# Side-chain replacements in a minibinder for CesD2

The target is the CesD2 protein from Enterobacterales.

Target sequence: MVDTFNDEVLNHYLEQKGYTIQKEFLCGSAFFIGWRIETSFFSLAYRLDEQELILCSFEARNQTGLNGPVLSLTRLLEELYHHFSGIKKISAMKSKIGSDSERQKREELFNYFIRKGAVQQETEDGIWFVMNVNS

Starting minibinder sequence: NDGIRFPKDELRDMIKAVEYILANLPTGKDKVVKVPMGDNSFTVRFRGGVITVELKYGFQAYRIFKTEKELRDLLAVLEEIKAN

A model of the two together, with the target as the first chain:
């Protein structure tokens, strides 16, 4: 029997680990655009499209700590792709918007992608970092 | 609490982009429409038989693969948002 890997399976695992997951909708409408996790270290919006885990937004919390929010996220990502062989790509868009603190945390995340050998994919909307995993 | 919000002129352009891609689907030809909205953007793409909607809003970036039906549902949602 072949188990289907999808966002329901991913989200169930995350809920078992104690995360609270909310649906995110466009402009408060009924149009679903993604999932959101809130933790003490960060807020993350994501989608799973087949085998690609798309990081839609990353907001650090507790800005007084050094690499805590980024390290917390990268540890979670590594746990996920090590647990789920169905995750083949993790992607995030390069963004320069936000306060100096928020930009610095996103730069830390992008440096993590670069250290992992992520490729840069240019699109009409900007540059996406794509990290291939579980090849 | 801070949801994604668009001025009515941006919503109009997003609606036109969706309508253009929907009208193009029977041709089978690749088409991309990008709606620039300052630092934001909304892109509807039909390429290789696949519909993709990308929304860049501040530091948020959503990439959504859509069926034709889902794109029509998105159109209806955008029209409802614009009307209110």
């Amino acid at each position: 029997m072949v188990d289907t890997f999808n966002d329901e399976v991913l989200n169930h695992y995350l809920e078992q680990k104690g995360y609270t997951i909310q649906k995110e909708f466009l402009c408060g409408s009924a149009f679903f655009i993604g999932w959101r996790i809130e933790t003490s270290f960060f807020s993350l919006a994501y989608r799973l499209d087949e085998q690609e885990l798309i990081l839609c937004s990353f907001e650090a919390r507790n800005q007084t700590g050094l690499n805590g929010p980024v390290l917390s996220l990268t540890r979670l990502l590594e746990e996920l792709y090590h647990h789920f062989s169905g995750i083949k790509k993790i992607s995030a868009m390069k963004s320069k918007i936000g306060s100096d603190s928020e930009r610095q945390k996103r730069e830390e995340l992008f440096n993590y992608f670069i250290r992992k050998g992520a490729v840069q994919q240019e699109t009409e909307d900007g540059i996406w970092f794509v990290m291939n995993v579980n090849s | 609490n801070d949801g994604i919000r668009f001025p009515k002129d941006e919503l109009r352009d997003m609606i036109k982009a969706v309508e253009y891609i929907l009208a193009n689907l029977p041709t089978g030809k690749d088409k991309v429409v990008k709606v620039p909205m300052g630092d934001n953007s909304f892109t509807v793409r039909f390429r290789g038989g696949v519909i993709t909607v990308e929304l860049k809003y501040g530091f948020q970036a959503y990439r959504i693969f859509k069926t034709e039906k889902e794109l029509r549902d998105l159109l209806a949602v955008l029209e409802e948002i614009k009307a209110n």

All structures and binding outcomes here are computed predictions, and none has been measured in an experiment.

Round 1. Problem: What happens when F65R puts a positive charge in place of an aromatic ring on the binder's fourth strand? Solution: The modelled interface deteriorates sharply. F65 lies against target D49, so arginine might seem a natural partner, yet the variant has no reliably predicted binding position. The flat ring may supply a fit that a flexible, charged chain cannot. The starting design stays.

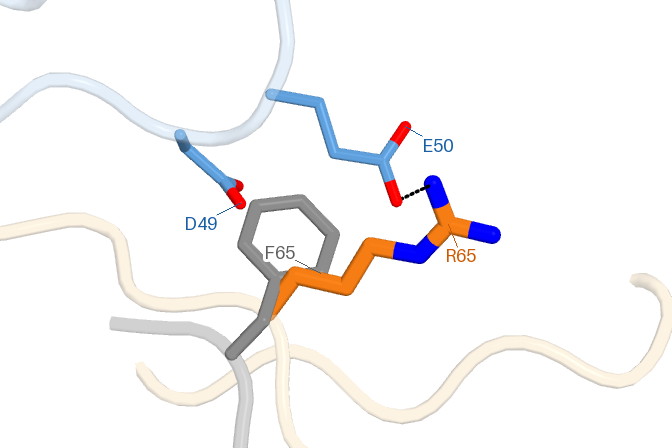
F65R near target D49 and E50, with the old side chain in gray, the new one in orange and target residues in blue. Dashes in these pictures mark polar contacts in a single prediction; a bond that most other predictions lack is treated as absent in the text.

Round 2. Problem: How does I4F, a larger hydrophobic residue in the binder's N-terminal loop, compare with the start? Solution: It underperforms badly in silico. I4 rests on target L26 and C27, whereas the phenylalanine variant cannot be placed on the target with confidence. A rigid ring may be the wrong shape for this spot, and I4 is retained.

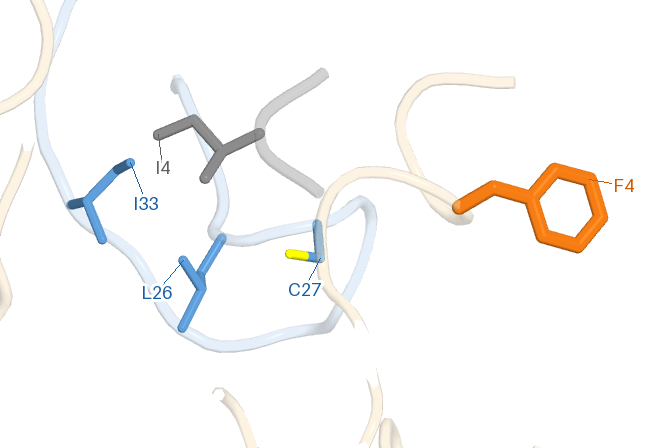
I4F near target L26, C27 and I33, with the variant laid onto the earlier design's pose.

Round 3. Problem: On the binder's third strand, E54V exchanges an acid for a small branched hydrocarbon. What follows? Solution: The modelled interface improves. E54 presses a negative charge against target D125, and valine keeps the contact without the charge. Relief of that repulsion is the likely reason, and valine also suits a strand. Binder Y62 gains contact with target A45, although hydrogen bonds from binder T43 to target D125 and binder Y62 to target E24 disappear. E54V is carried forward.

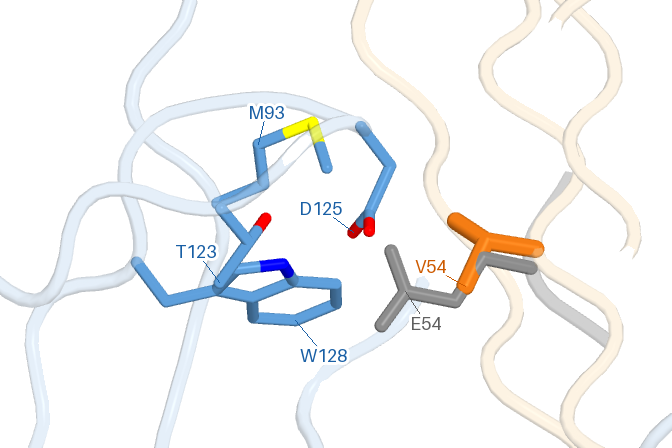
E54V with target M93, T123, D125 and W128.

Round 4. Problem: What does V77S, a small polar replacement in the binder's second helix, do? Solution: It is predicted to diminish binding greatly. V77 sits against the ring of target F31, while serine only grazes F31 and nearby S29. This target loop seems to need a nonpolar partner, and a hydroxyl offers little in exchange. Valine stays.

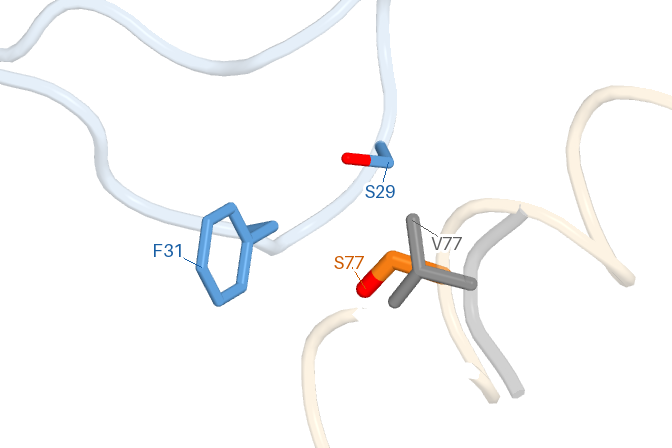
V77S beside target S29 and F31.

Round 5. Problem: R63D reverses a charge on the binder's fourth strand. How does the complex respond? Solution: The predicted loss is large. R63 forms a salt bridge with target E52 and a backbone hydrogen bond to target R47, while lying along target I54 and W128. Aspartate keeps only the contacts with I54 and W128, and is probably unwelcome near the acidic E52. New interactions elsewhere, including a salt bridge from binder K66 to target D49, do not compensate. The replacement is dropped.

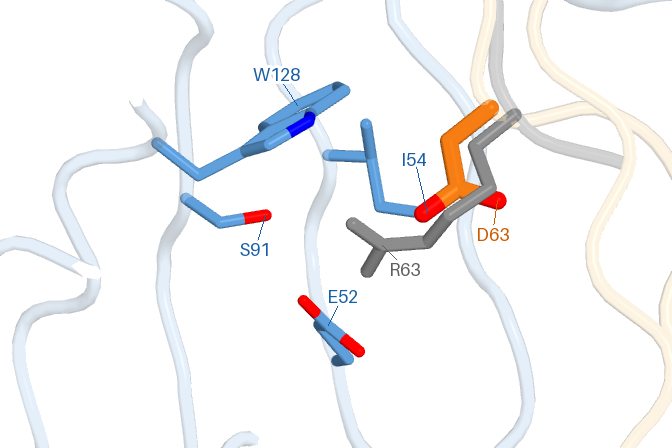
R63D among target E52, I54, S91 and W128.

Round 6. Problem: What if R45L makes a position on the binder's second strand hydrophobic? Solution: This is predicted to destabilize the complex severely. In the best design so far, R45 makes salt bridges with target E124 and D125. Leucine, shorter and uncharged, hardly reaches E124, and binder K34 also loses its hydrogen bond to that residue's backbone. The acidic loop appears to want a positive partner here, so R45 remains.

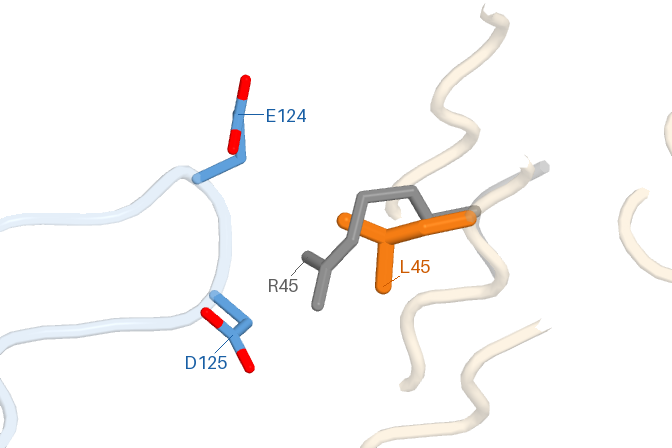
R45L next to target E124 and D125.

Round 7. Problem: L74F brings an aromatic ring into the binder's second helix. Does it help or hurt? Solution: The variant underperforms by a wide margin in silico. Leucine touches target F31, and phenylalanine reaches target L26 as well. Elsewhere, however, binder D39 leaves target I97, binder Y62 leaves target A45, and binder R63 loses its backbone hydrogen bond to target R47. The added bulk may shift the binder out of position. L74 is kept.

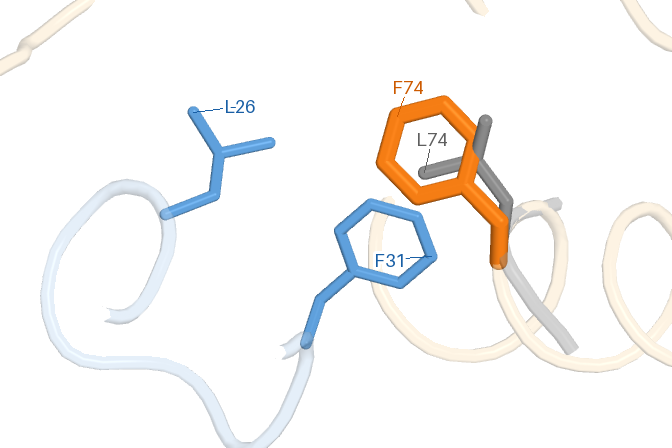
L74F with target L26 and F31.

Round 8. Problem: What comes of shortening a side chain on the binder's fourth strand with I64A? Solution: A large predicted loss follows. Isoleucine spans target I33 and R47, but alanine reaches only R47. Its binder neighbours loosen too: Y62 parts from target A45, and R63 from target I54 and R47. Position 64 probably needs enough nonpolar bulk to seat this stretch of strand. Alanine is not adopted.

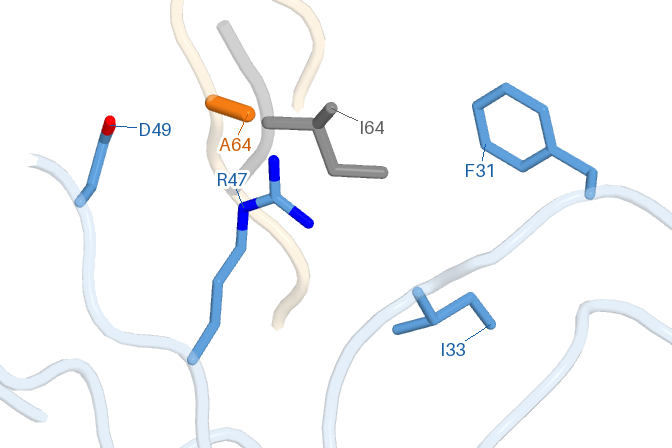
I64A near target F31, I33, R47 and D49.

Round 9. Problem: On the same binder strand, Y62M trades a ring for a flexible chain. How does it fare? Solution: The modelled interface deteriorates markedly. Tyrosine covers target I33, A45 and C56. Methionine holds I33 and C56 but misses A45, and binder A61 loses touch with target W128. A broad ring seems to cover this nonpolar patch better than a narrow chain, and Y62 stays.

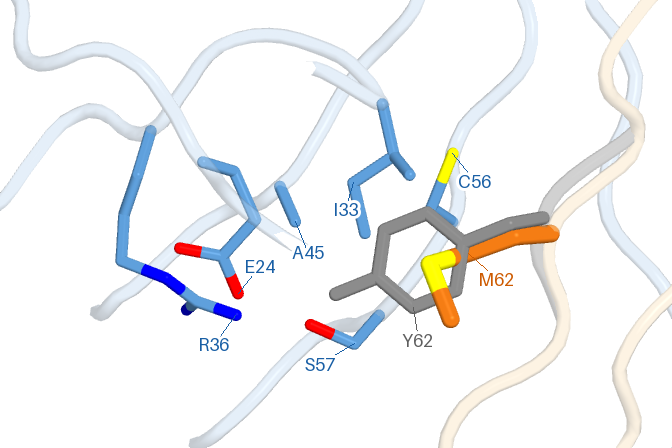
Y62M with target E24, I33, R36, A45, C56 and S57.

Round 10. Problem: D2N+I64M neutralizes an acid in the binder's N-terminal loop and puts an unbranched chain on its fourth strand. What is the joint effect? Solution: The pair outperforms the best design so far in silico. D2 has no lasting contact, whereas N2 hydrogen bonds to target E24 and the backbone of target F25. M64 meets target I33 and R47, as isoleucine does. Binder R63 gains a hydrogen bond to target S91 while leaving target I54, and the backbone of binder F65 bonds to target D49. Neither replacement can be credited alone, and both are carried forward.

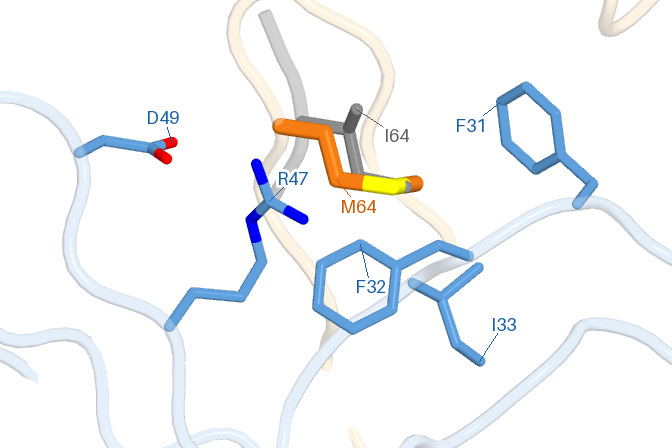
I64M among target F31, F32, I33, R47 and D49.

Round 11. Problem: With N2 and M64 in place, how does L74F behave in the binder's second helix? Solution: Once more it is predicted to diminish binding greatly. The ring again adds target L26 to the contact with F31, and binder I4 also meets L26. But hydrogen bonds vanish from binder N2, K34 and F65 to target E24, E124 and D49, respectively. Similar results in two backgrounds suggest that bulk here disturbs the wider fit. Leucine stays.

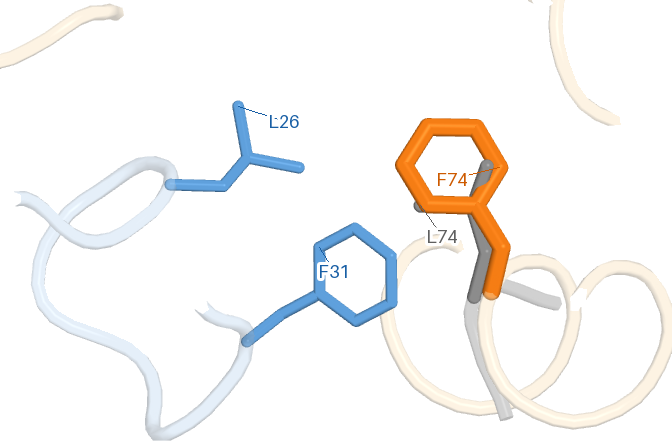
L74F beside target L26 and F31.

Round 12. Problem: F59I+M64E removes a ring from a binder loop and adds an acid to the fourth strand. Where does that lead? Solution: The pair is predicted to destabilize the complex severely. Beforehand, F59 leans on target R106 and M64 on target I33 and R47; afterwards, no dependable arrangement emerges. Losing the ring or placing a charge beside the nonpolar I33 could each be responsible. Neither replacement is kept.

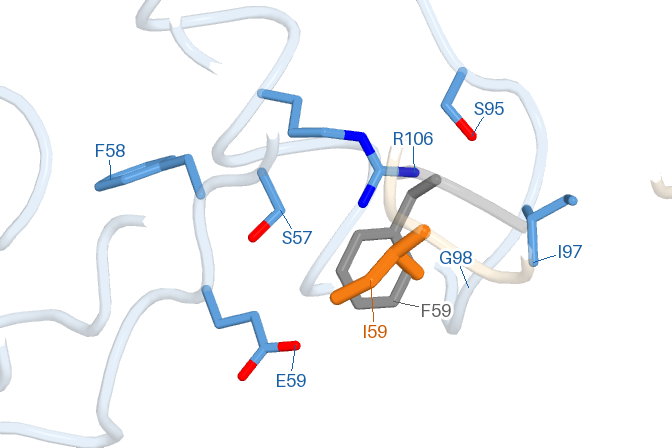
F59I near target S57, F58, E59, I97 and R106.

Round 13. Problem: What does N2Y, a large aromatic replacement near the binder's N terminus, change? Solution: Predicted binding is about the same. The asparagine's hydrogen bonds to target E24 and F25 go, and tyrosine merely brushes target E59. The backbone bond from binder F65 to target D49 goes too. These bonds therefore look dispensable, which hints, without proving it, that I64M matters more in round 10. N2 is retained.

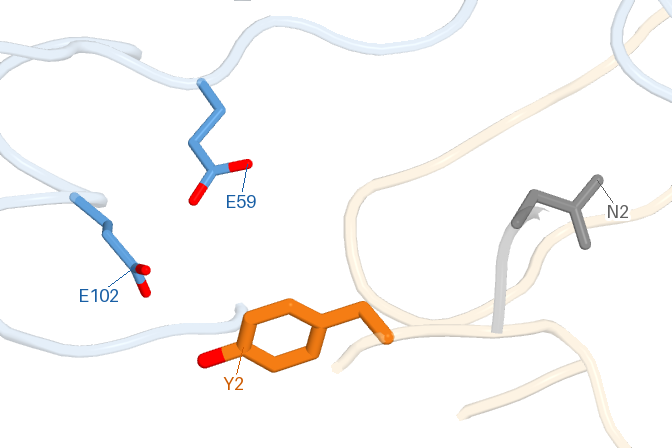
N2Y with target E59 and E102, the old binder laid onto the new pose.

Round 14. Problem: How do two aromatic replacements on the binder's third strand, V54Y+K56F, perform? Solution: They underperform heavily in silico. The rings keep the same partners, target D125 for position 54 and target M93 for position 56. Binder T43 regains its hydrogen bond to D125 and binder F6 reaches target L26, but binder N2, F59 and Y62 lose target E24, R106 and A45, respectively. Crowding may displace the binder, though the blame cannot be divided between the rings. Both are set aside.

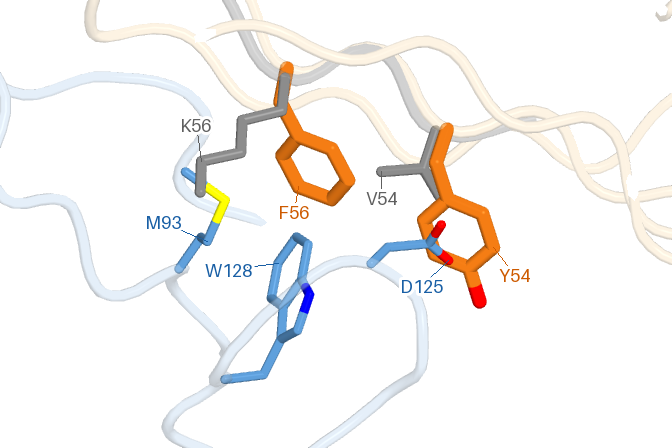
V54Y+K56F near target M93, D125 and W128.

Round 15. Problem: R63K exchanges one positive residue for another on the binder's fourth strand. What should we expect? Solution: It is predicted to boost binding greatly. Lysine preserves the salt bridge with target E52, the backbone bond to target R47 and the contact with target W128. It gives up a hydrogen bond to target S91 and settles against target I54. Meanwhile, binder I81 gains target S29 and binder I4 leaves target C27. The slimmer tip may fit more easily, but these modest changes do not fully explain the size of the gain. K63 joins the best design so far.

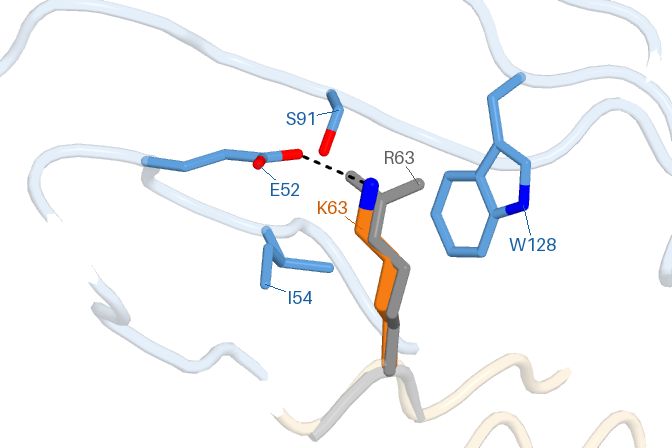
R63K with target E52, I54, S91 and W128.

Round 16. Problem: T43D+F65R adds an acid to the binder's second strand and a base to its fourth. What results? Solution: The modelled interface deteriorates steeply. T43 only skims target E124 and D125, while aspartate puts a like charge close to D125. R65 forms a salt bridge with target E50 but surrenders the contact and backbone bond that F65 makes with target D49. Among other shifts, binder K63 loses its salt bridge with target E52. Both replacements may hurt, and F65R does so alone in round 1. Neither is carried forward.

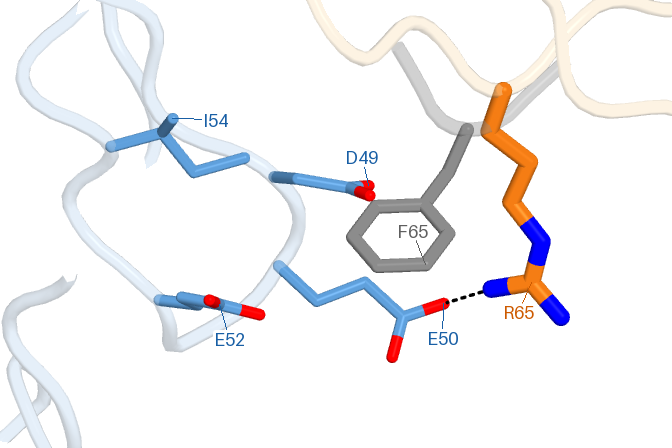
F65R beside target D49, E50, E52 and I54.

Round 17. Problem: K63R+K66L returns arginine to the binder's fourth strand and puts leucine in the following loop. How does the balance fall? Solution: The modelled interface is essentially unchanged. R63 has the same partners as K63. L66 keeps the lysine's contact with target F31 and removes a positive charge near target R47. Binder D73 gains F31, while binder I81 leaves target S29. Given round 15, reduced repulsion may offset a cost of arginine, but K66L is not tested alone. Both lysines stay.

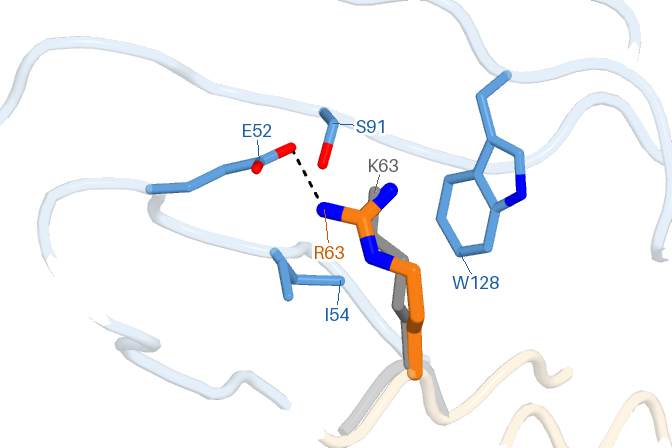
K63R among target E52, I54, S91 and W128.

Round 18. Problem: What happens when M64K puts a charged chain of similar length on the binder's fourth strand? Solution: The predicted loss is large. Lysine still lies against target I33 and R47, and even hydrogen bonds to the backbone of target F32 and I33. However, its charge sits near that of R47, and binder N2 and K34 lose their hydrogen bonds to the target. Repulsion and the cost of partly burying a charge probably outweigh the new bonds. M64 remains.

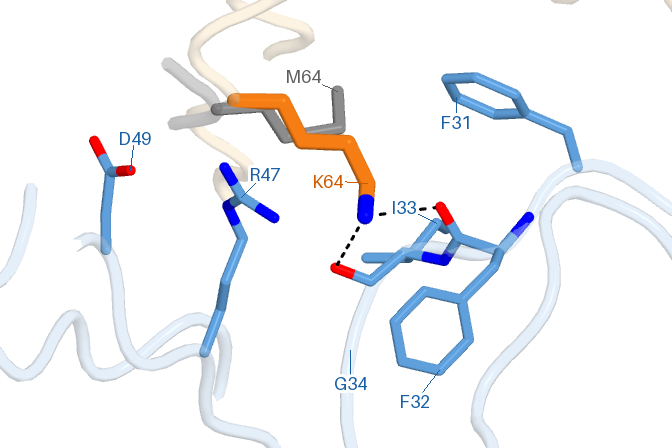
M64K near target F31, F32, I33, G34, R47 and D49.

The best design overall carries D2N+E54V+R63K+I64M. It far outperforms the starting design in silico, and its interface is predicted with confidence.

Final sequence: NNGIRFPKDELRDMIKAVEYILANLPTGKDKVVKVPMGDNSFTVRFRGGVITVVLKYGFQAYKMFKTEKELRDLLAVLEEIKAN

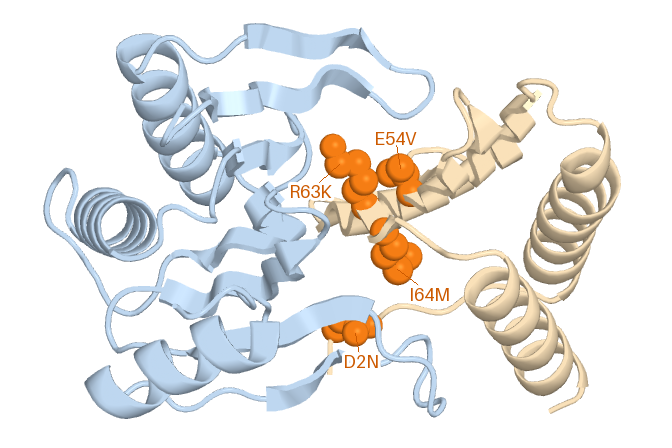
The whole final complex, with the target in pale blue, the binder in pale orange and the side chains that differ from the start as orange spheres.

What, then, does CesD2 want from a binder? The predictions favor an interface built around the binder's fourth strand, where A61 pairs backbone to backbone with target C56. Along that strand they prefer an aromatic ring at 62 over target I33, A45 and C56, and a positive residue at 63 for target E52, with lysine ahead in the direct comparison. Position 64 does best with a sizeable uncharged chain against target I33 and R47, and position 65 with phenylalanine against target D49.

Around this strand, the predictions favor matching the chemistry of two target loops. The acidic E124 and D125 suit arginine at binder position 45 and a small neutral residue such as valine at 54. The loop bearing target L26, C27 and F31 suits aliphatic side chains such as binder L74, V77 and I81. Binder position 2 appears more tolerant.

The predictions argue against acids facing target D125 or E52, a charge at binder position 64, arginine at 65, very small residues at 64 or 77, and phenylalanine at 4 or 74. An extra local contact is expected to count for little when the rest of the interface loosens to accommodate it.